# Mutating a helical minibinder against the copper chaperone PCu(A)C

The target was the copper chaperone PCu(A)C from an unclassified Rubrivirga, possibly one domain of it: MRTLSLLALTLALAACAGDPEPTAVDDQVLPDSDPFALDASATAFGLSEPYARAAPAGGVSAMFARIENPTGDADTLVAARTDAAGRVEIHRTQENAEGLSEMVPVEGGLTVPAGETVALEPGGLHVMLLDLQRDLVAGDTLDVELEFAGRGAVTVRAPVRGL

The starting design was a 77-residue minibinder: SEEEEREEDKEFYQFLLRIARESNPEVAERLFEELKEYLKEQLAAAKSEKERKRIIEDAGMYYILLQYQREKRRKAQ

This is the structural model for those sequences.
Amino acid sequence: MRTLSLLALTLALAACAGDPEPTAVDDQVLPDSDPFALDASATAFGLSEPYARAAPAGGVSAMFARIENPTGDADTLVAARTDAAGRVEIHRTQENAEGLSEMVPVEGGLTVPAGETVALEPGGLHVMLLDLQRDLVAGDTLDVELEFAGRGAVTVRAPVRGL
Amino acid sequence: SEEEEREEDKEFYQFLLRIARESNPEVAERLFEELKEYLKEQLAAAKSEKERKRIIEDAGMYYILLQYQREKRRKAQ
Repeated sequence: MRTLSLLALTLALAACAGDPEPTAVDDQVLPDSDPFALDASATAFGLSEPYARAAPAGGVSAMFARIENPTGDADTLVAARTDAAGRVEIHRTQENAEGLSEMVPVEGGLTVPAGETVALEPGGLHVMLLDLQRDLVAGDTLDVELEFAGRGAVTVRAPVRGL
Repeated sequence: SEEEEREEDKEFYQFLLRIARESNPEVAERLFEELKEYLKEQLAAAKSEKERKRIIEDAGMYYILLQYQREKRRKAQ
């Protein structure tokens, strides 16, 4: 019976839902509906060892930390804010002609590559605190909001060191 | 040593404090020159990479404070 061959065809339709365009995989991007779950070794975007230097009101200080990006995507620190400073900038250190140092703005923000740690450390990269609104003395803490282009804002509580 | 580091930190802070409180721009510029010479002396006497890095950091802080104060003075005129 030739019609039984049609029934076998309908069985195939039932099995495949009739969609042999395999999801052409292109739609399989959707099956990765929890894209961060595949990042099983990744931890939260990490800020460790934060501190700020003691400095007087009306002066300048710096905040230091280690910025860990355990994710699969690069990110960029584009801005920072604190109520302790009238202006906050991201700088790098470079040697000047006298063998001392200068601070130069990091143009376009500070990139933290995927899976890497960037250190903000004395003599290197800084979150510079300009026009301090109060004295920063040992025993104080300071909240600094770091704005990342991808991750968004992260608040760091930095103890004040020195003196 | 740690005691020497604390004393040097206190001296650097006192420079920053004096400069921050100084309203006379000619006196402030002299304090900046004194601080620069102090940092040069510290750098020449540095005995370890850790000490050198601390002094380079202090020099960077000196530099940005100087540029900021000069900018403020120019804008106030």

The site spanned several target strands and their adjoining loops. Binder helix 1 lay against the target's A54–P56 loop, and helix 2 reached E98 and L100. Helix 3 crossed a largely nonpolar patch formed by V60, M103 and M128, with the charged R53, R87 and D131 nearby.

Every structure and outcome described here was computed, not measured. Each design was compared with the baseline, meaning the best design up to that point.

## 1. Y63→F

Binder Y63, on helix 3, rested against target E102 and M103. Removing its hydroxyl was predicted to be severely damaging, leaving no reliable binding pose. Since phenylalanine keeps the ring, the hydroxyl may have mattered, although it had no steady hydrogen bond to the target.

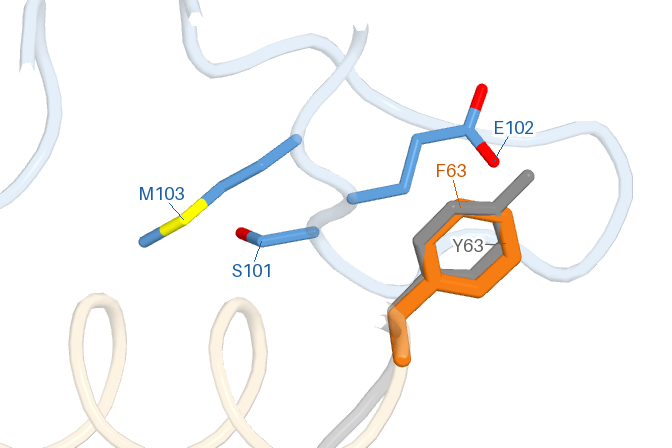
Y63→F beside target E102 and M103, with the old side chain gray, the new one orange and target residues blue. Only one of the repeated predictions is pictured each time, with dashes for its possible hydrogen bonds; the description keeps to bonds found in a majority of the models.

## 2. E57→Q

Binder E57, on helix 3, touched target F64, P122 and H126 and hydrogen-bonded to H126 and the G123 backbone. Glutamine was predicted to be highly damaging, and the complex could not be modelled with confidence. A neutral amide of similar size was probably a poor substitute for the carboxylate as a hydrogen-bond acceptor.

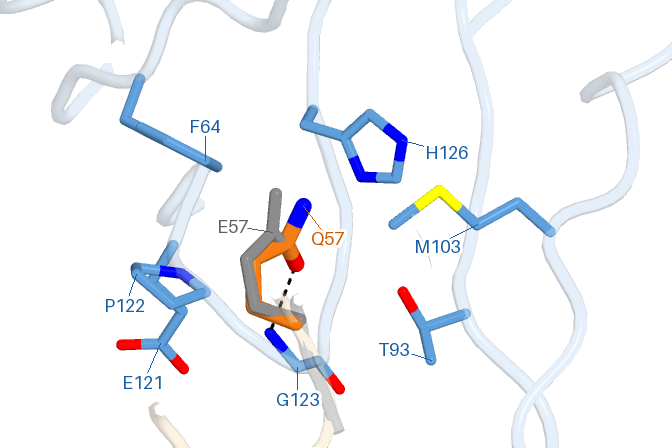
E57→Q near target F64, P122, G123 and H126.

## 3. E71→S

Late in helix 3, binder E71 formed a salt bridge with target R87. The prediction for serine was severely damaging, with no dependable placement of the binder. Short and uncharged, serine presumably could not replace that ion pair.

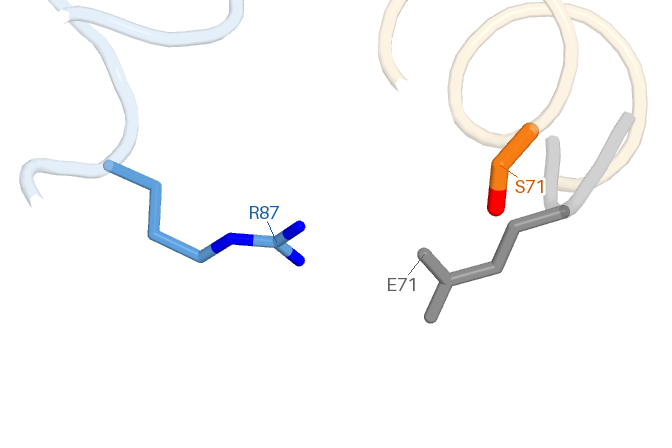
E71→S overlaid on the earlier design's pose, with target R87.

## 4. Y13→V

Binder Y13, on helix 1, covered target A54, A55, P56 and L163. Valine was predicted to be very damaging, and no convincing pose emerged. It probably lacked the reach to span these residues, and its β-branched side chain also suits helices poorly.

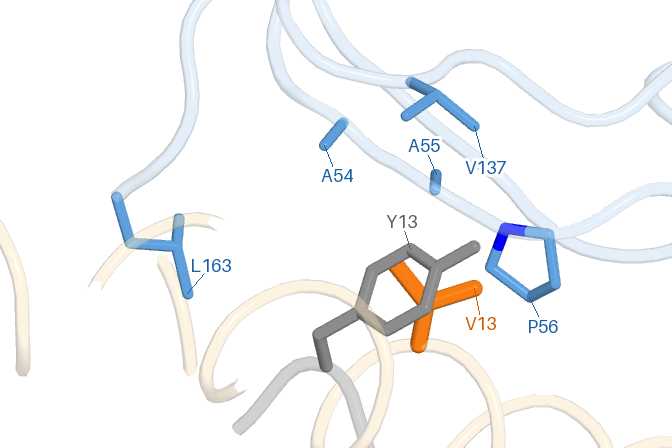
Y13→V among target A54, A55, P56 and L163.

## 5. Y63→D

This mutation replaced binder Y63, the neighbour of target E102 and M103, with an acid. It was predicted to be severely damaging, again leaving the pose uncertain. Aspartate may have repelled E102, but the result with phenylalanine suggested a broader need for both ring and hydroxyl.

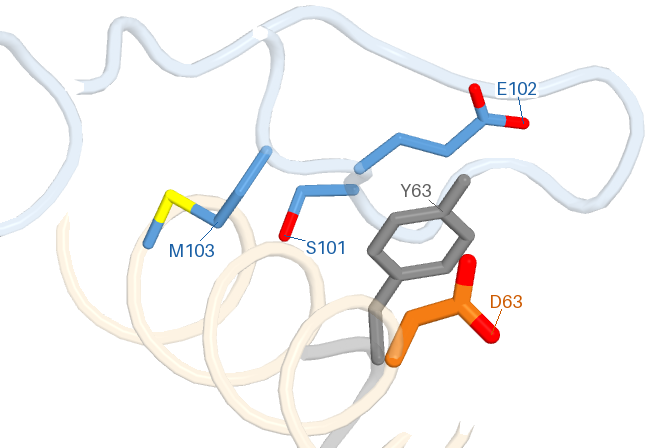
Y63→D overlaid on the earlier design's pose, beside target E102 and M103.

## 6. Y68→Q

Binder Y68, on helix 3, leaned on target R87 and D131. Glutamine was predicted to be advantageous, and this design became the baseline. Q68 hydrogen-bonded to the target backbone at G58 and D131 and touched V60 and D131, while binder K72 gained a salt bridge to D131. A flexible amide, able to donate and accept hydrogen bonds, probably suited these exposed loop backbones better than a bulky ring.

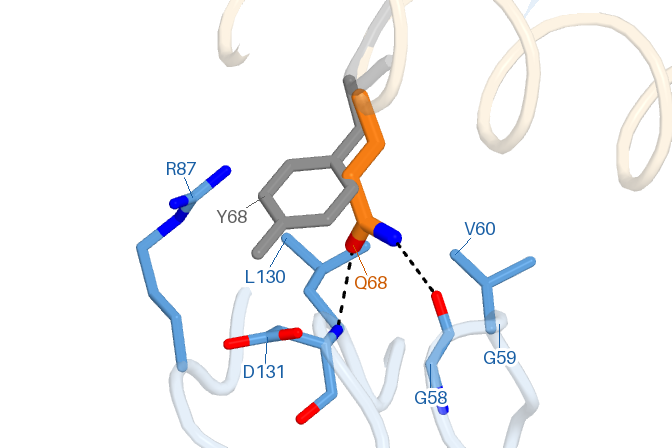
Y68→Q among target G58, V60, R87 and D131.

## 7. I56→L

Binder I56, on helix 3, touched target L100 and made a backbone hydrogen bond to S101. Leucine was predicted to be advantageous, so the baseline now carried I56→L/Y68→Q.

L56 kept both interactions. On helix 1, binder D9, F12 and L16 picked up contacts with target G162, R53 and A55, respectively, although some others disappeared, including binder G60's hydrogen bond to S101. Leucine favors helices more than isoleucine does and may have subtly reseated the binder.

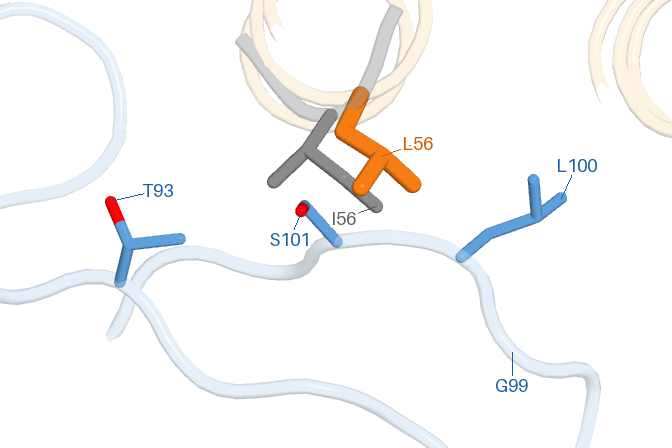
I56→L beside target L100 and S101.

## 8. E8→L

Binder E8, on helix 1, had no lasting contact with the target. Leucine there was predicted to be strongly damaging. It did not engage the target either, and the new contacts of binder D9, F12 and L16 vanished. Replacing a charge with a hydrophobe may have disturbed the helix, but no direct interaction explained the result.

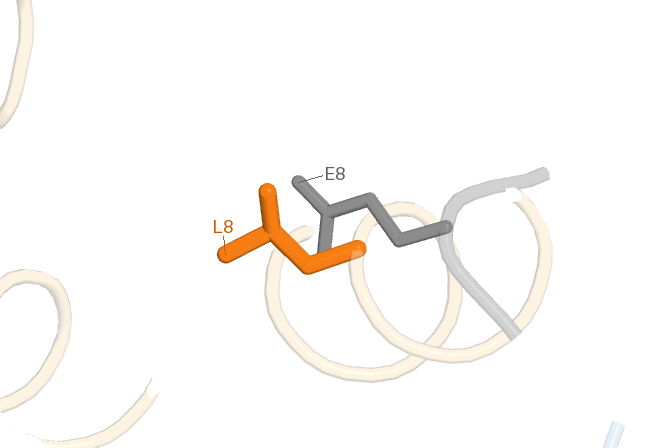
E8→L, with no target residue close enough to draw.

## 9. E11→F

Binder E11, a turn further along, also lacked a steady target partner. A heavily damaging effect was predicted for phenylalanine. The ring found nothing on the target to settle against, and the same helix 1 contacts were lost, so the effect was presumably indirect.

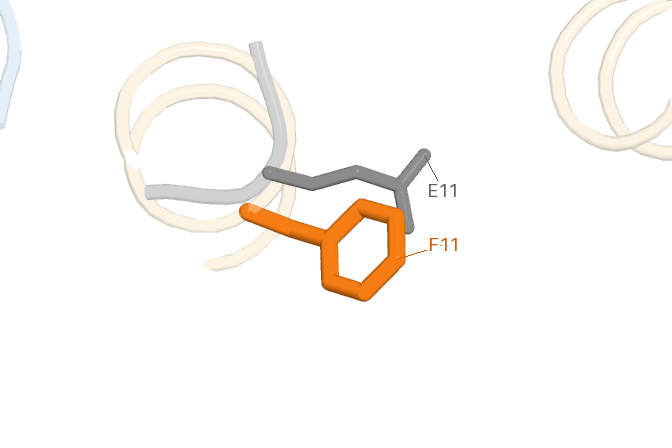
E11→F, with no target residue within drawing range.

## 10. K10→R

Binder K10, on helix 1, only grazed target L163. Arginine preserved the charge but was predicted to be damaging. R10 held no steady contact, and binder D9, F12 and L16 again lost their recent gains. Why so conservative a mutation mattered was unclear.

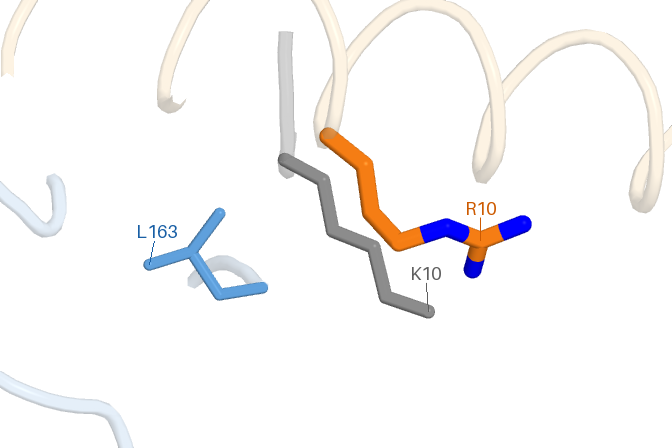
K10→R near target L163.

## 11. L43→K

Binder L43, on helix 2, brushed target G99 and L100. The design with lysine was predicted to be damaging to binding. K43 did form a salt bridge with target E95 and a hydrogen bond to the G99 backbone, but helix 1 lost contacts with A55, P56 and G162. Exposed polar pairs compete with water and may not have repaid those losses.

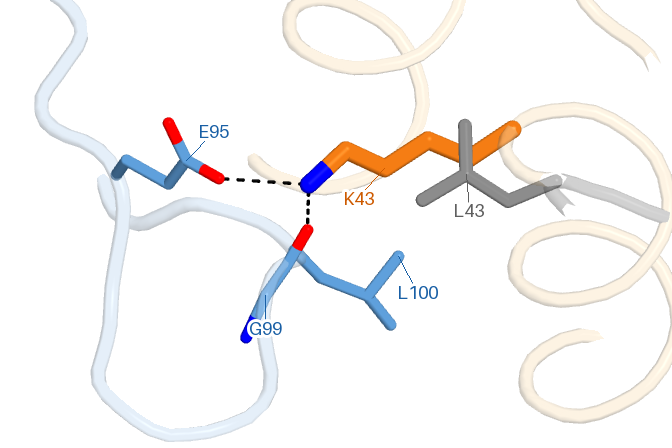
L43→K near target E95, G99 and L100.

## 12. Y13→F

Binder Y13 still lay over target A54, A55, P56 and L163. Deleting its hydroxyl was predicted to be severely damaging. F13 touched the same residues, although binder D9, F12 and L16 lost contacts. Together with the valine result, this suggested that the whole tyrosine mattered, but the contacts revealed no specific job for its hydroxyl.

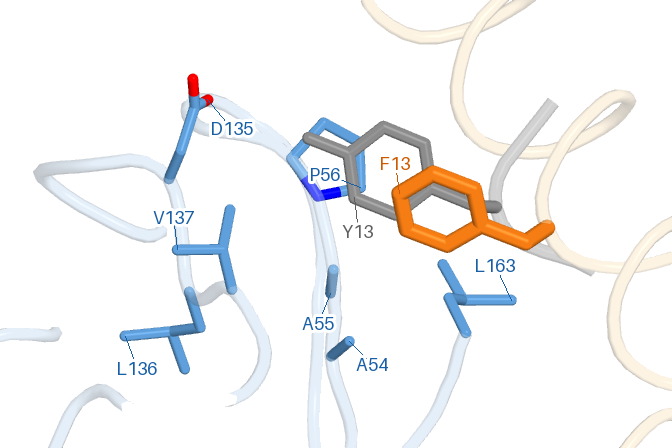
Y13→F against target A54, A55, P56 and L163.

## 13. L56→S

Binder L56 lay against target L100, with its backbone bonded to S101. Serine was predicted to be highly damaging. S56 hydrogen-bonded to S101 but no longer touched L100. Both isoleucine and leucine had supplied that nonpolar contact, which a small polar side chain apparently could not replace.

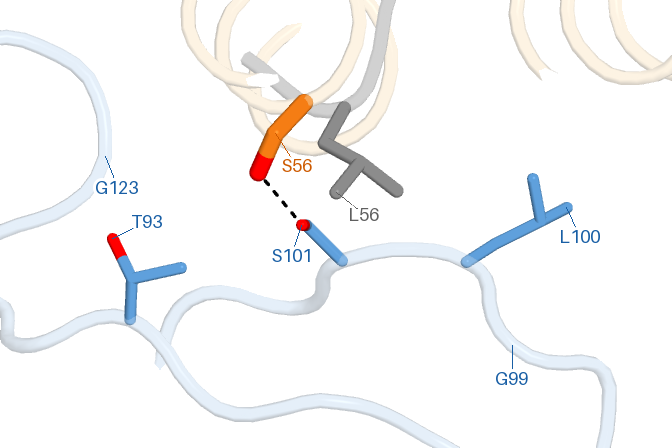
L56→S beside target L100 and S101.

## 14. A59→L

Binder A59, on helix 3, also sat against target L100. Enlarging it to leucine was predicted to be damaging. L59 kept that contact, but helix 2 lost K36's salt bridge and K40's packing with target E98. The added bulk may have pushed this target segment away from helix 2.

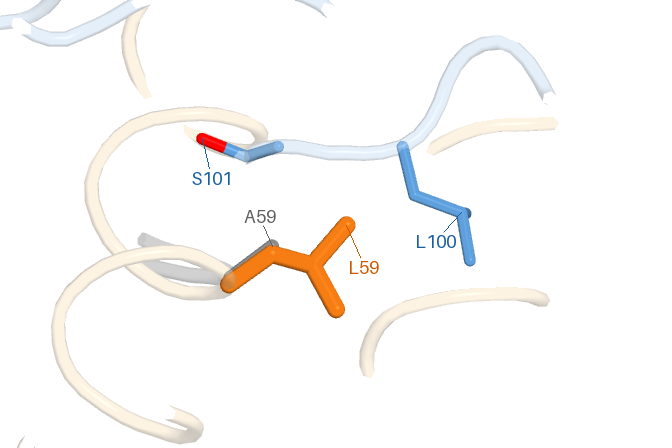
A59→L beside target L100 and S101.

## 15. E57→W

In the baseline, binder E57 touched target P122 and H126 and hydrogen-bonded to G123 and H126. Tryptophan was predicted to be severely damaging. W57 spread across target R53, A62, F64, M103, P122 and H126, yet made neither hydrogen bond. As with glutamine, losing the carboxylate was the likely problem, and broader packing did not compensate.

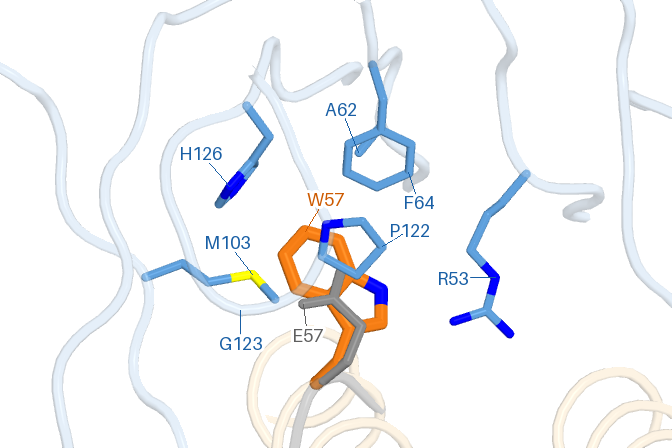
W57 of the E57→W mutation among target R53, F64, M103, P122 and H126.

## 16. L65→Q

Binder L65, on helix 3, covered target G59 and V60. The predicted effect of glutamine was strongly damaging. Q65 made only glancing contact with either residue. An amide that had suited position 68 was probably a poor cover for the nonpolar valine here.

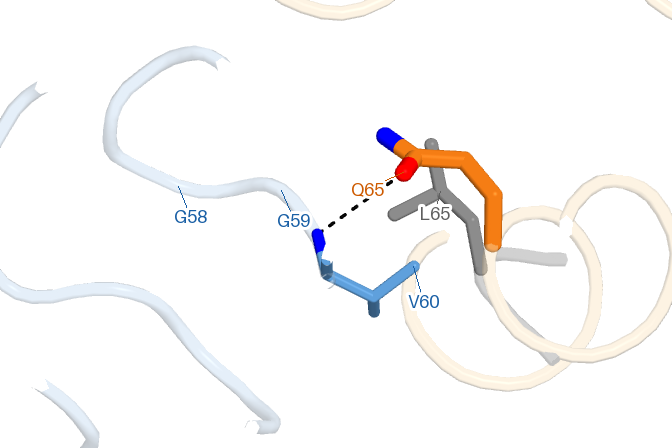
L65→Q near target G59 and V60.

## 17. A59→Q

Binder A59, against target L100, was next given a longer, polar side chain. This mutation was predicted to be damaging. Q59 hydrogen-bonded to the target's S101 backbone but left L100, and binder K36 lost its contacts with E98 and L100. Leucine had broken the same K36 salt bridge, suggesting that size was the shared difficulty.

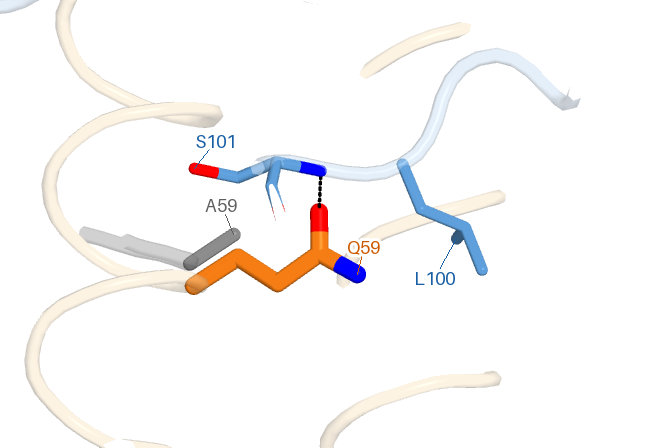
A59→Q beside target L100 and S101.

## 18. L16→Y

Binder L16, on helix 1, contacted target A55 and P56. Tyrosine was predicted to be damaging. Y16 kept P56 and hydrogen-bonded to the V60 backbone, but neighbouring binder Y13 lost its packing against A55 and P56. The larger ring may have displaced Y13 from the loop.

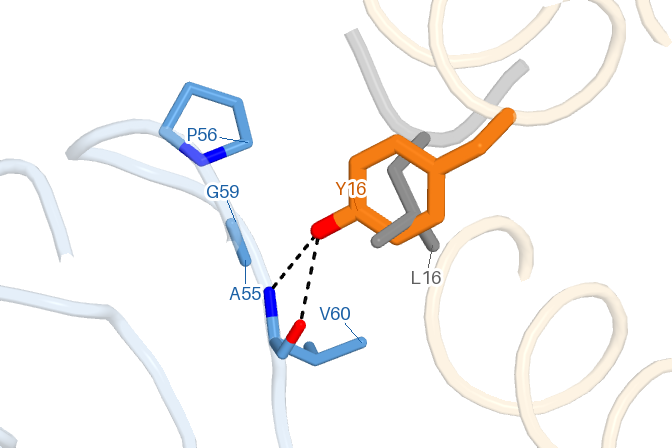
L16→Y near target A55, P56 and V60.

## 19. L39→W

Binder L39, on helix 2, made only light contact with target L100. Tryptophan was predicted to be very damaging. W39 engaged L100 no more closely, and the binder shifted on the target, losing helix 1 contacts with R53, A54 and G162. The bulky ring may have disturbed packing between the binder's helices.

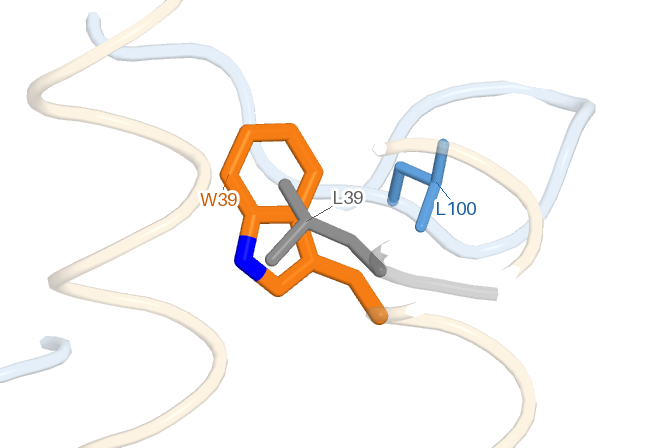
L39→W near target L100.

## The resulting design

The best design carried I56→L/Y68→Q. It was predicted to bind far better than the starting design, with a confidently modelled interface.

Its sequence was: SEEEEREEDKEFYQFLLRIARESNPEVAERLFEELKEYLKEQLAAAKSEKERKRILEDAGMYYILLQQQREKRRKAQ

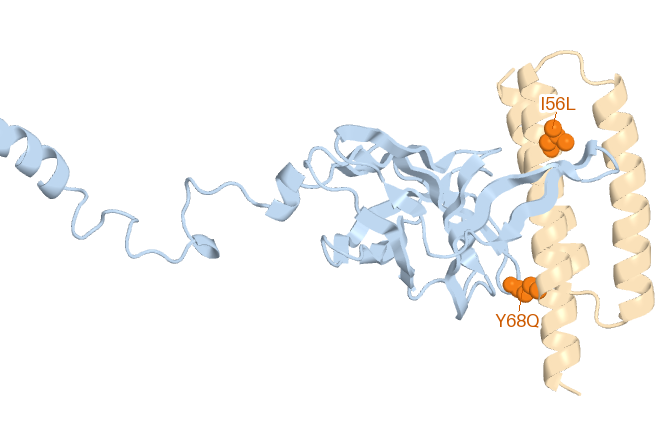
The whole final complex, with the target pale blue, the binder pale orange and the mutated side chains L56 and Q68 as orange spheres.

## What the target wants from a binder

The predictions favored a nonpolar centre on helix 3. Binder M61 and I64, which were never mutated, covered target V60, M103 and M128, and L65 added cover for V60. Beside target L100, leucine was preferred at binder position 56 and a small alanine at 59.

Around that centre, the predictions favored specific polar partners: binder E57 for target G123 and H126, and Q68 for the G58 and D131 backbones. Binder E71 was also worth keeping, although its salt bridge was tested only in the starting design and was absent from the final interface. Binder K36 and K40 paired with target E98, D58 with R53, and K72 with D131.

Tyrosine was favored at binder position 63, beside target E102, and at 13, where it joined L16 and L17 on the P56 loop. Even phenylalanine was a poor replacement at either position.

The predictions argued against extra bulk at binder positions 16, 39 and 59, polar replacements at 43, 56 and 65, hydrophobes at 8 and 11, and arginine at 10. A new hydrogen bond or a wider contact patch was not enough when existing interactions were lost in exchange.